Residue replacements in a minibinder against a bacterial YbjN domain-containing protein

The target is a bacterial YbjN domain-containing protein: MLARLQKIKEWLTALPCKATLDKEQKVLVVSLHEAILMIEARQYADEWLYLFTAPVSFYTRLTPELMRLLLSNSQHLHIGTPRVEEEGLYLRHTLFEDELNAQTLLKVVGNLAIASQNLTAHIISAFGGISPIEYFSRQR

The starting minibinder is: SEFTKEEYLRASSLFQEYLFERGELADFFFFRDGDTLVFVFSDGRIEKVRVGSLDEFLERLAERDPEAAEYMRERLR

Structure prediction before any mutation:
């Protein structure tokens, strides 16, 4: 698990990002421009999966209009499934181990970072809340 | 005139819209890092270009995707 995340961290040196391996939580936290991504590796049966999660906003009003926006794909997402949780909105994407290489990693991270960045700007403007960068800076 | 964060965000959103309408995935993505525009290509190549205005941004984009640049020019004031 940690060795798999360390390999991903090494591949990410090609991007202008900061990647920090949290060994306790077993998650690779990536800061790329104004987006934050969390990358995890999980074993299901005899296969490994890589989970990419990008928080979008926190404390946003969860109105029917917001739900319709997320479900209608009005932001033209190519990848990233919207997830609504108690405090936050997230985008998630999953790759099987045999799909993951340096090239596909960059595609997923890039697409997800851009999608979350653009969605964050729109969501906060229209529905309120705070950005992931602001949220995590408050947790310190 | 500068290439502002607000202009970058509008441009990024318009680029996603353009690609979605064409039914295509981008061969590259771009990020604003201060006064630098960072292009990341699907093969892993990275190009960094100084950009000081929206017009300069559109010129750099047009070198890589002239149709995307024209689409944006019509929609960015």
């Amino acid at each position: 698990m940690l060795a798999r995340l360390q390999k991903i961290k090494e591949w990410l040196t090609a991007l202008p990002c900061k990647a920090t391996l949290d060994k306790e939580q077993k998650v690779l936290v990536v800061s790329l421009h104004e987006a934050i991504l969390m990358i995890e590796a999980r074993q299901y049966a005899d296969e490994w999966l890589y989970l990419f999660t990008a928080p979008v906003s926190f404390y946003t009003r969860l109105t029917p209009e917001l739900m319709r926006l997320l479900l209608s794909n009005s932001q033209h997402l190519h990848i990233g499934t919207p997830r609504v949780e108690e405090e936050g909105l997230y985008l998630r994407h999953t790759l099987f181990e045999d799909e993951l290489n340096a090239q596909t990693l960059l595609k997923v991270v890039g697409n997800l970072a851009i999608a979350s960045q653009n969605l964050t700007a729109h969501i906060i403007s229209a529905f309120g809340g705070i950005s992931p960068i602001e949220y995590f800076s408050r947790q310190r | 005139s500068e290439f502002t964060k607000e202009e970058y965000l509008r441009a990024s959103s318009l680029f996603q819209e353009y690609l979605f309408e064409r039914g295509e995935l981008a061969d590259f993505f771009f990020f604003r890092d201060g006064d630098t525009l960072v292009f990341v290509f699907s093969d892993g190549r990275i190009e960094k270009v100084r950009v000081g205005s929206l017009d300069e941004f559109l010129e750099r984009l047009a070198e890589r995707d002239p149709e995307a640049a024209e689409y944006m020019r019509e929609r960015l004031r």

All structures and binding changes here come from a computational model assessing predicted interfaces, not from measurements.

What does Q16→S/F31→M do to the starting binder, our first reference? Binder Q16, in the first helix, lies against target I114 and hydrogen-bonds to N118. Binder F31, in the first strand, touches target L32, H33 and I114.

Prediction: The candidate is predicted to bind worse, and the reference stays. No reliable complex emerges. Serine may be too short to reach target N118, and methionine lacks the ring's flat face.

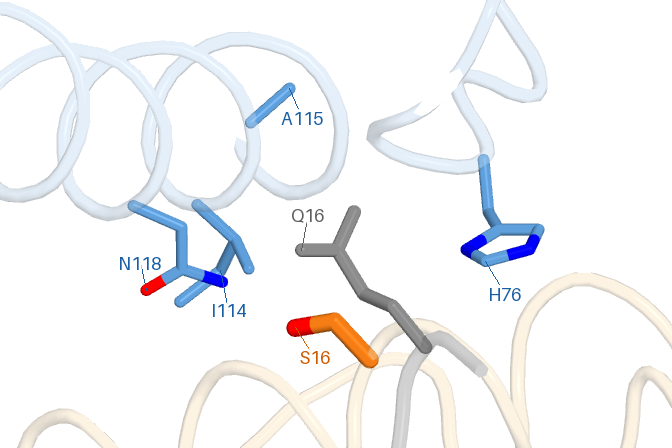
Q16→S overlaid on the reference pose, with the old side chain gray, the new one orange, and target H76, I114, A115 and N118 blue. Each close-up shows one of several predicted models, with close polar atoms joined by dashes; the text goes by what most predictions agree on, which may be fewer bonds.

How does S13→R/F31→A fare? The binder's helical S13 only grazes target N118, while its F31 rests against target L32, H33 and I114.

Prediction: Far worse binding is predicted, with no dependable placement on the target. Alanine probably gives up much of the hydrophobic packing, although the bulky arginine could also interfere.

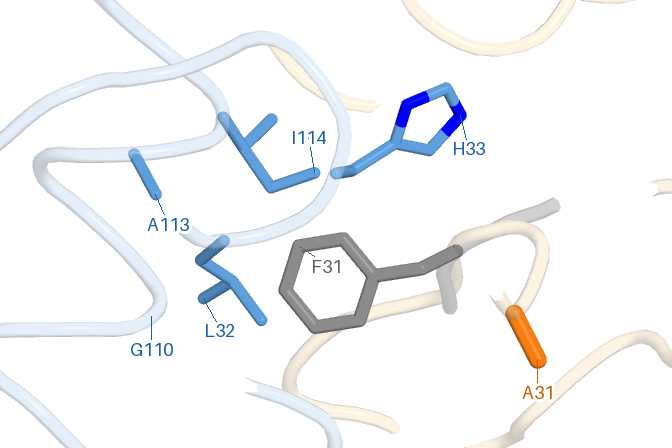
F31→A overlaid on the reference pose, near target L32, H33 and I114.

What about F20→Y/S42→L? Binder F20, in the first helix, meets target H76 and H78, and binder S42, in a loop, touches target K107.

Prediction: This candidate is predicted to bind better and becomes the reference. Both positions keep their partners, and binder I46 gains contact with target P16. Tyrosine's hydroxyl may suit the polar histidine loop, and leucine may better cover the hydrocarbon stem of target K107. Either could be responsible.

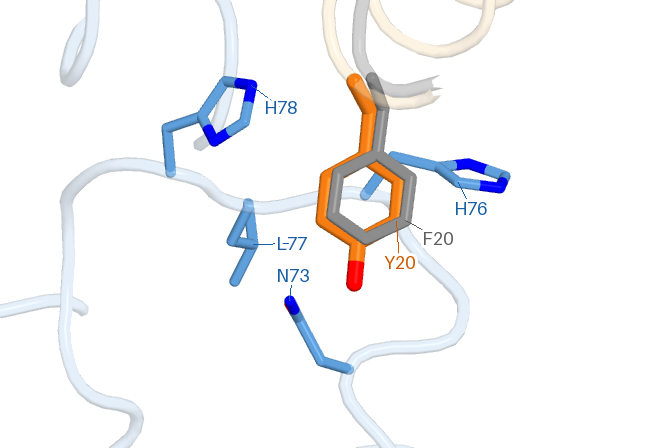
F20→Y beside target N73, H76, L77 and H78.

What follows from Q16→Y/Y20→W/I46→L? Binder Q16 contacts target I114 and N118, binder Y20 meets target H76 and H78, and binder I46, in the third strand, touches target P16.

Prediction: It is predicted to bind far worse, and its contacts are uncertain. Two larger rings on neighboring helical turns may crowd the interface.

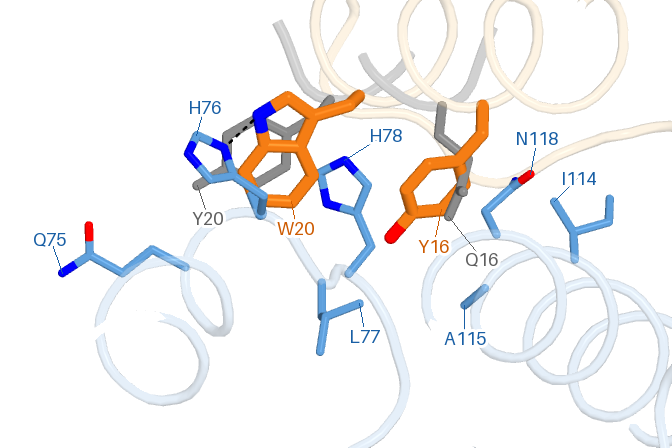
Y20→W and Q16→Y near target H76, H78, I114 and N118.

How does Q16→H/L42→I compare? Binder Q16 touches target I114 and hydrogen-bonds to N118, while binder L42 leans on target K107.

Prediction: The model expects worse binding. Binder H16 touches target I114 and A115 but loses the hydrogen bond, and binder I42 still meets target K107. The binder's Y8 gains target H33, while its I46 loses target P16. These two losses plausibly outweigh the added packing.

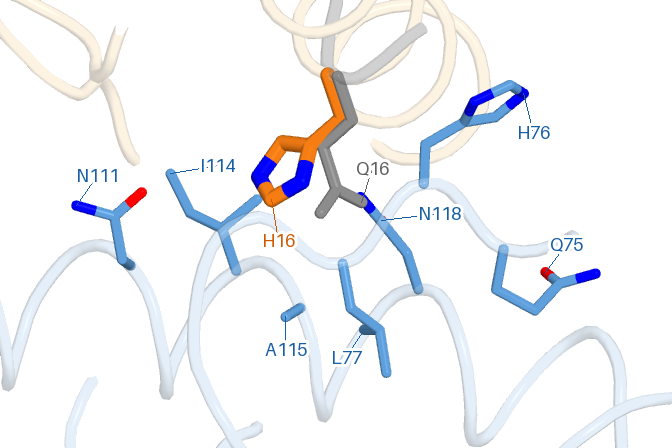
Q16→H among target H76, I114, A115 and N118.

What happens with L19→I/E24→N/L42→G? The binder's helical L19 brushes target H78, its loop residue E24 makes a backbone hydrogen bond with that histidine, and its L42 touches target K107.

Prediction: This candidate is predicted to bind worse, and the model cannot place it reliably. Glycine removes the side chain at position 42 and may loosen the loop, though all three replacements remain suspects.

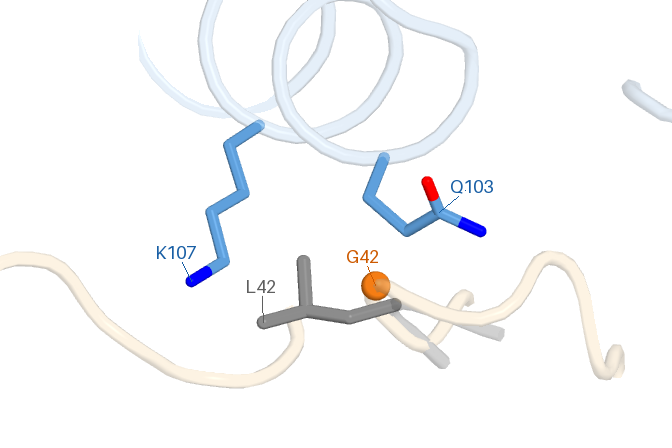
L42→G beside target Q103 and K107.

What is the effect of F29→M/F31→M? In the binder's first strand, F29 covers target G110 and N111, and F31 meets target L32, H33 and I114.

Prediction: Predicted binding is far worse, with no clear bound arrangement. Methionine is hydrophobic but flexible, so this surface may need broad, rigid rings.

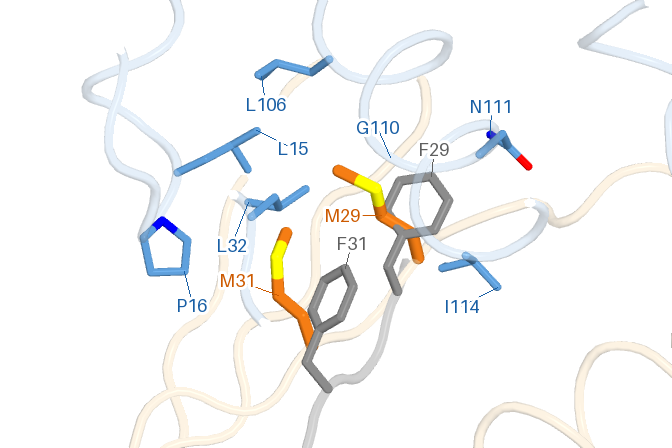
F29→M and F31→M near target L32, G110, N111 and I114.

Where does K5→R/R32→Y lead? Binder K5, early in the first helix, forms a salt bridge with target E34. Binder R32, in the first strand, makes a backbone hydrogen bond with target H33.

Prediction: The candidate is predicted to bind better, so both replacements enter the reference. Both interactions persist, and the contacts do not explain the gain. Arginine's broad charged group might pair more favorably with glutamate.

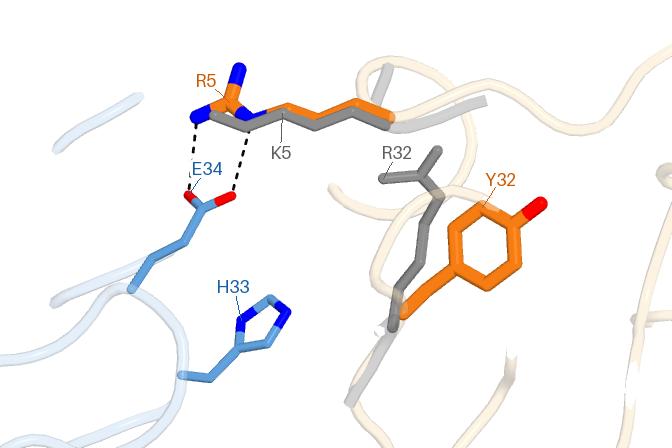
K5→R and R32→Y with target H33 and E34.

What does E24→L/F29→W do? Binder E24 has a backbone hydrogen bond to target H78, and binder F29 lies over target G110 and N111.

Prediction: It is predicted to bind far worse. Yet the backbone bond survives, and binder W29 reaches target L106, K107, G110 and I114, though not N111. The contacts offer no clear cause. One possibility is that leucine is poorly suited to a loop site that held a charge.

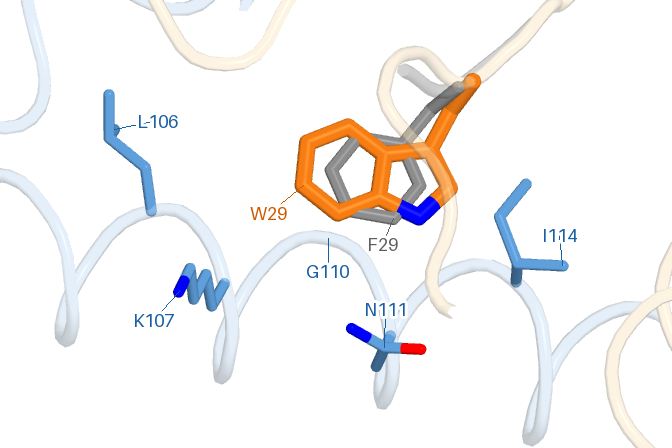
F29→W against target L106, K107, G110, N111 and I114.

And E24→L/F29→W/F30→I? Binder E24 bonds through the backbone to target H78, binder F29 covers target G110 and N111, and its strand neighbor F30 skims target I114.

Prediction: Again, far worse binding is expected, this time without a trustworthy complex. Adding F30→I does not rescue the other two replacements, at least one of which is probably harmful here.

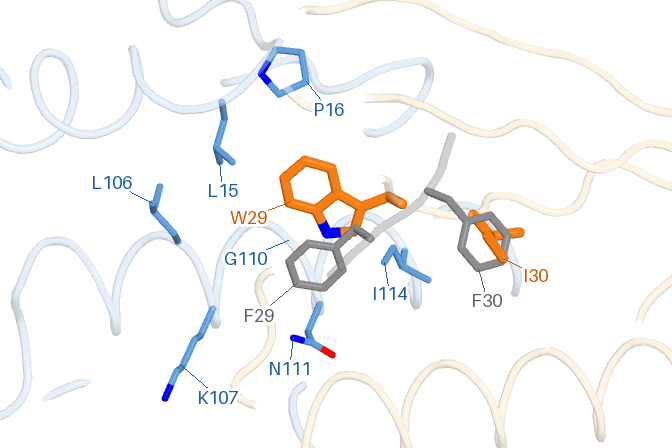
F29→W and F30→I near target L106, G110, N111 and I114.

How does Q16→E/E17→I/F31→M turn out? Binder Q16 hydrogen-bonds to target N118, its helix neighbor E17 touches target H76, and binder F31 meets target L32, H33 and I114.

Prediction: The candidate is predicted to bind far worse, and its position is unresolved. Glutamate cannot donate hydrogen bonds as glutamine does, which may compound the loss of the ring at position 31.

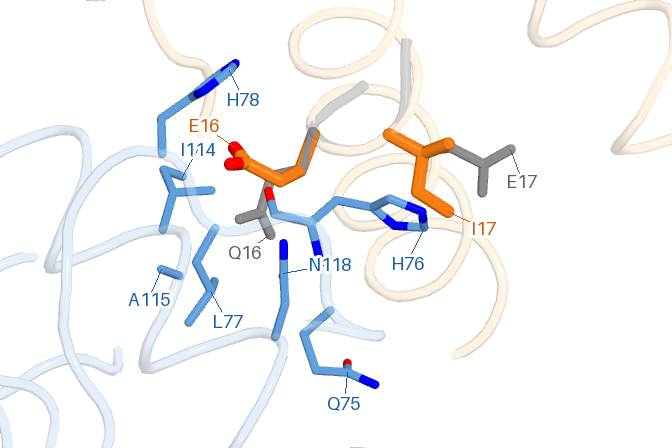
Q16→E and E17→I overlaid on the reference pose, near target H76, I114 and N118.

What comes of F30→H/L42→M? Binder F30 has only marginal contact with target I114, while binder L42 now rests on target L106 and K107.

Prediction: Modelled binding is far worse, and no new contacts can be trusted. A polar histidine might unsettle the binder's own packing, or methionine might fit less snugly than leucine.

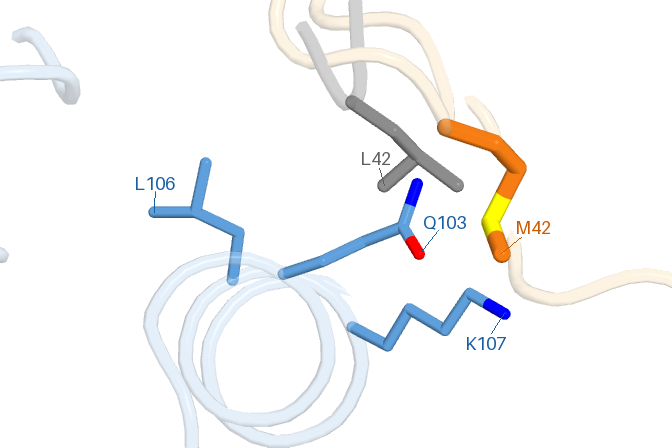
L42→M overlaid on the reference pose, beside target Q103, L106 and K107.

How about Y20→R/R45→K? In this reference, binder Y20 hydrogen-bonds to target N73 and lies against H76 and H78. Binder R45, in the third strand, has no lasting target contact.

Prediction: This one is predicted to bind worse. Binder R20 only grazes target Q75, H76 and L77, and binder K45 remains unengaged. The binder's V40 gains target L15, but its Q16 loses the bond to target N118 and its E17 leaves target H76. Losing the ring is the likelier cause, since it may steady this part of the helix against the target.

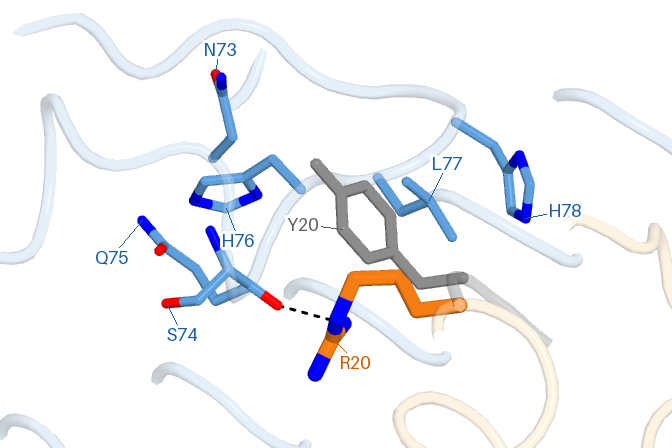
Y20→R beside target N73, Q75, H76, L77 and H78.

What results from E2→R/F29→W/F30→I? Binder E2, in the opening loop, has no persistent target partner. Binder F29 covers target G110 and N111, and binder F30 brushes target I114.

Prediction: Predicted to bind better, this candidate becomes the reference. Binder W29 spans target L106, K107, G110, N111 and I114, while binder R2 and I30 engage no more than their predecessors. Binder L9, Q16 and L25 gain target A121, A115 and N111, respectively, although binder Y32 loses its backbone bond to target H33.

Tryptophan may fill the space over target G110, which has no side chain. The same F29→W/F30→I pair was predicted to bind far worse alongside E24→L. That points to E24→L as the earlier problem, although E2→R may also help here.

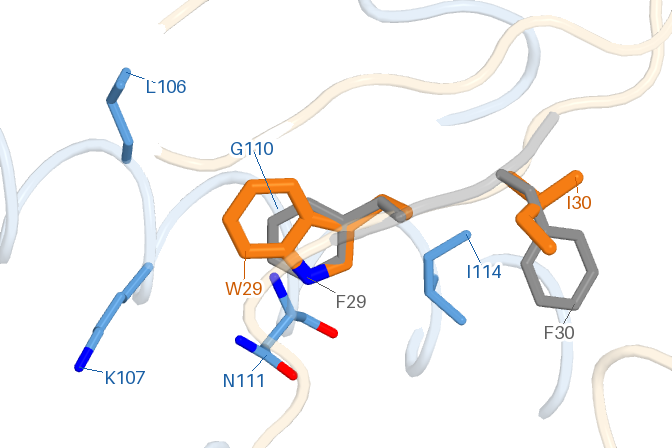
F29→W and F30→I with target L106, K107, G110, N111 and I114.

How does L9→F/L25→M fare? The binder's helical L9 touches target Q117 and A121, and its loop residue L25 meets target I79 and N111.

Prediction: Far worse binding is predicted, and the model settles on no convincing complex. Both sites may favor leucine's shape over a larger ring or an unbranched chain.

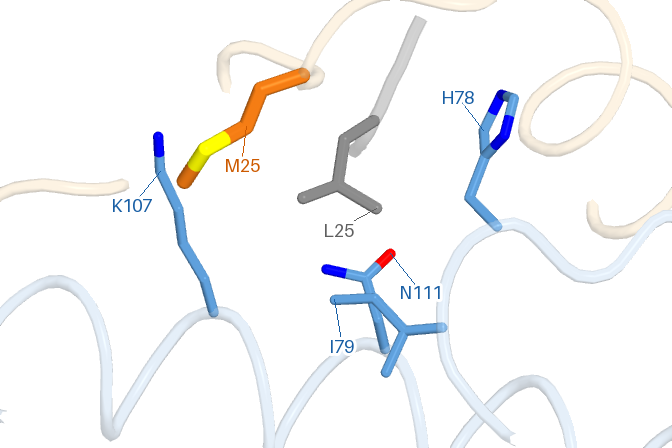
L25→M overlaid on the reference pose, near target H78, I79, K107 and N111.

What is the effect of E17→I/F31→L? Binder E17 touches target H76, while binder F31 now contacts target L32, H33, A113 and I114.

Prediction: The candidate is predicted to bind far worse, with an uncertain interface. Leucine may not fill the ring's space, and isoleucine may be a poorer neighbor for histidine than glutamate is.

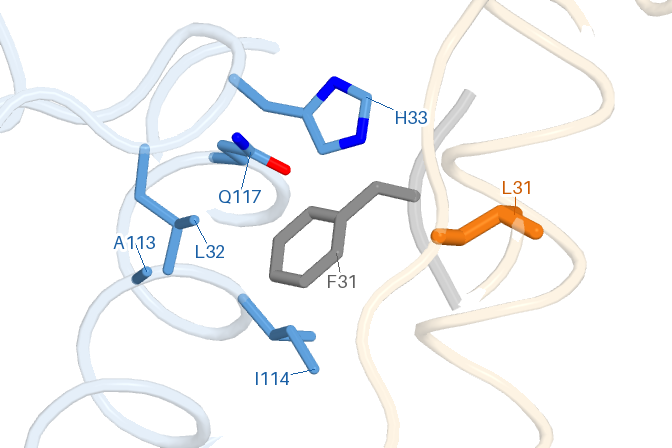
F31→L among target L32, H33, A113, I114 and Q117.

What happens with L9→I/L25→I/F31→L? Binder L9 meets target Q117 and A121, binder L25 meets target I79 and N111, and binder F31 meets target L32, H33, A113 and I114.

Prediction: Computed binding is far worse, again without a reliable placement. All three side chains stay hydrophobic, which suggests that size and branching matter too.

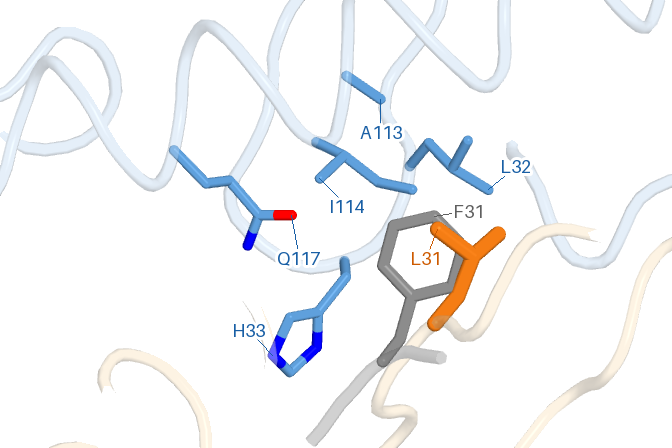
F31→L near target L32, H33, A113 and I114.

What does E24→F/A26→G/W29→L do? Binder loop residues E24 and A26 make backbone hydrogen bonds with target H78 and N111, respectively. Binder W29 covers target L106, K107, G110, N111 and I114.

Prediction: It is predicted to bind far worse, and how it would sit is unclear. Leucine offers less surface than tryptophan, and the loop replacements may disturb the backbone geometry.

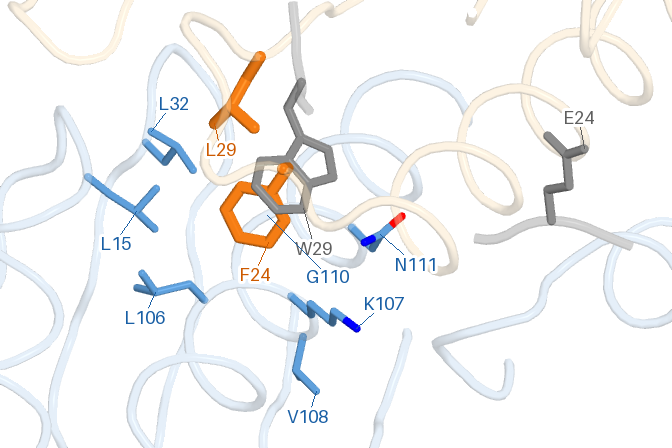
W29→L and E24→F near target L106, K107, G110 and N111.

The best design overall carries E2→R/K5→R/F20→Y/F29→W/F30→I/R32→Y/S42→L. It is predicted to bind far better than the start, and its interface is modelled with confidence.

Its sequence is: SRFTREEYLRASSLFQEYLYERGELADFWIFYDGDTLVFVFLDGRIEKVRVGSLDEFLERLAERDPEAAEYMRERLR

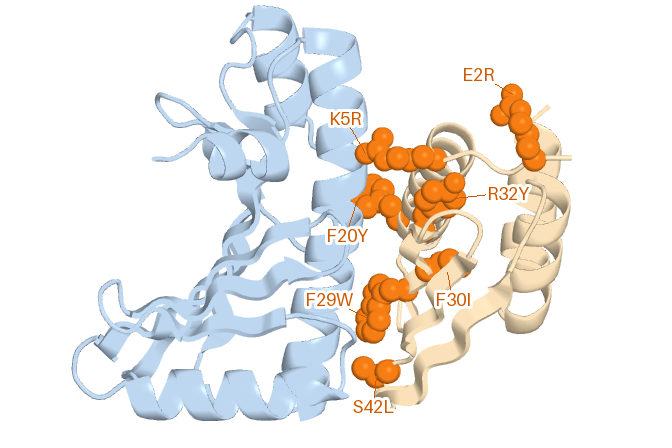
The final complex, with the target pale blue, the binder pale orange and side chains that differ from the start as orange spheres.

Along the binder's first helix, the predictions favor a positive residue at position 5 for target E34, Y8 and L9 against target Q117, and a tyrosine-sized ring at position 20 for target H76, L77 and H78. Binder S12 and Q16 supply hydrogen bonds to target N118, and that glutamine also reaches the backbone of target Q75 and H76.

In the binder's first strand, they favor tryptophan at position 29 over target G110 and phenylalanine at 31 against target L32, H33, A113 and I114. In its loops, they favor leucine at 25 for target I79 and N111, leucine at 42 for target Q103 and K107, and keeping E24 and A26 with their backbone bonds.

The predictions argue against removing the binder's rings at 20, 29 or 31, replacing its Q16 or E24, or treating hydrophobic side chains as interchangeable. Because every candidate combines replacements, these preferences for individual positions remain inferences.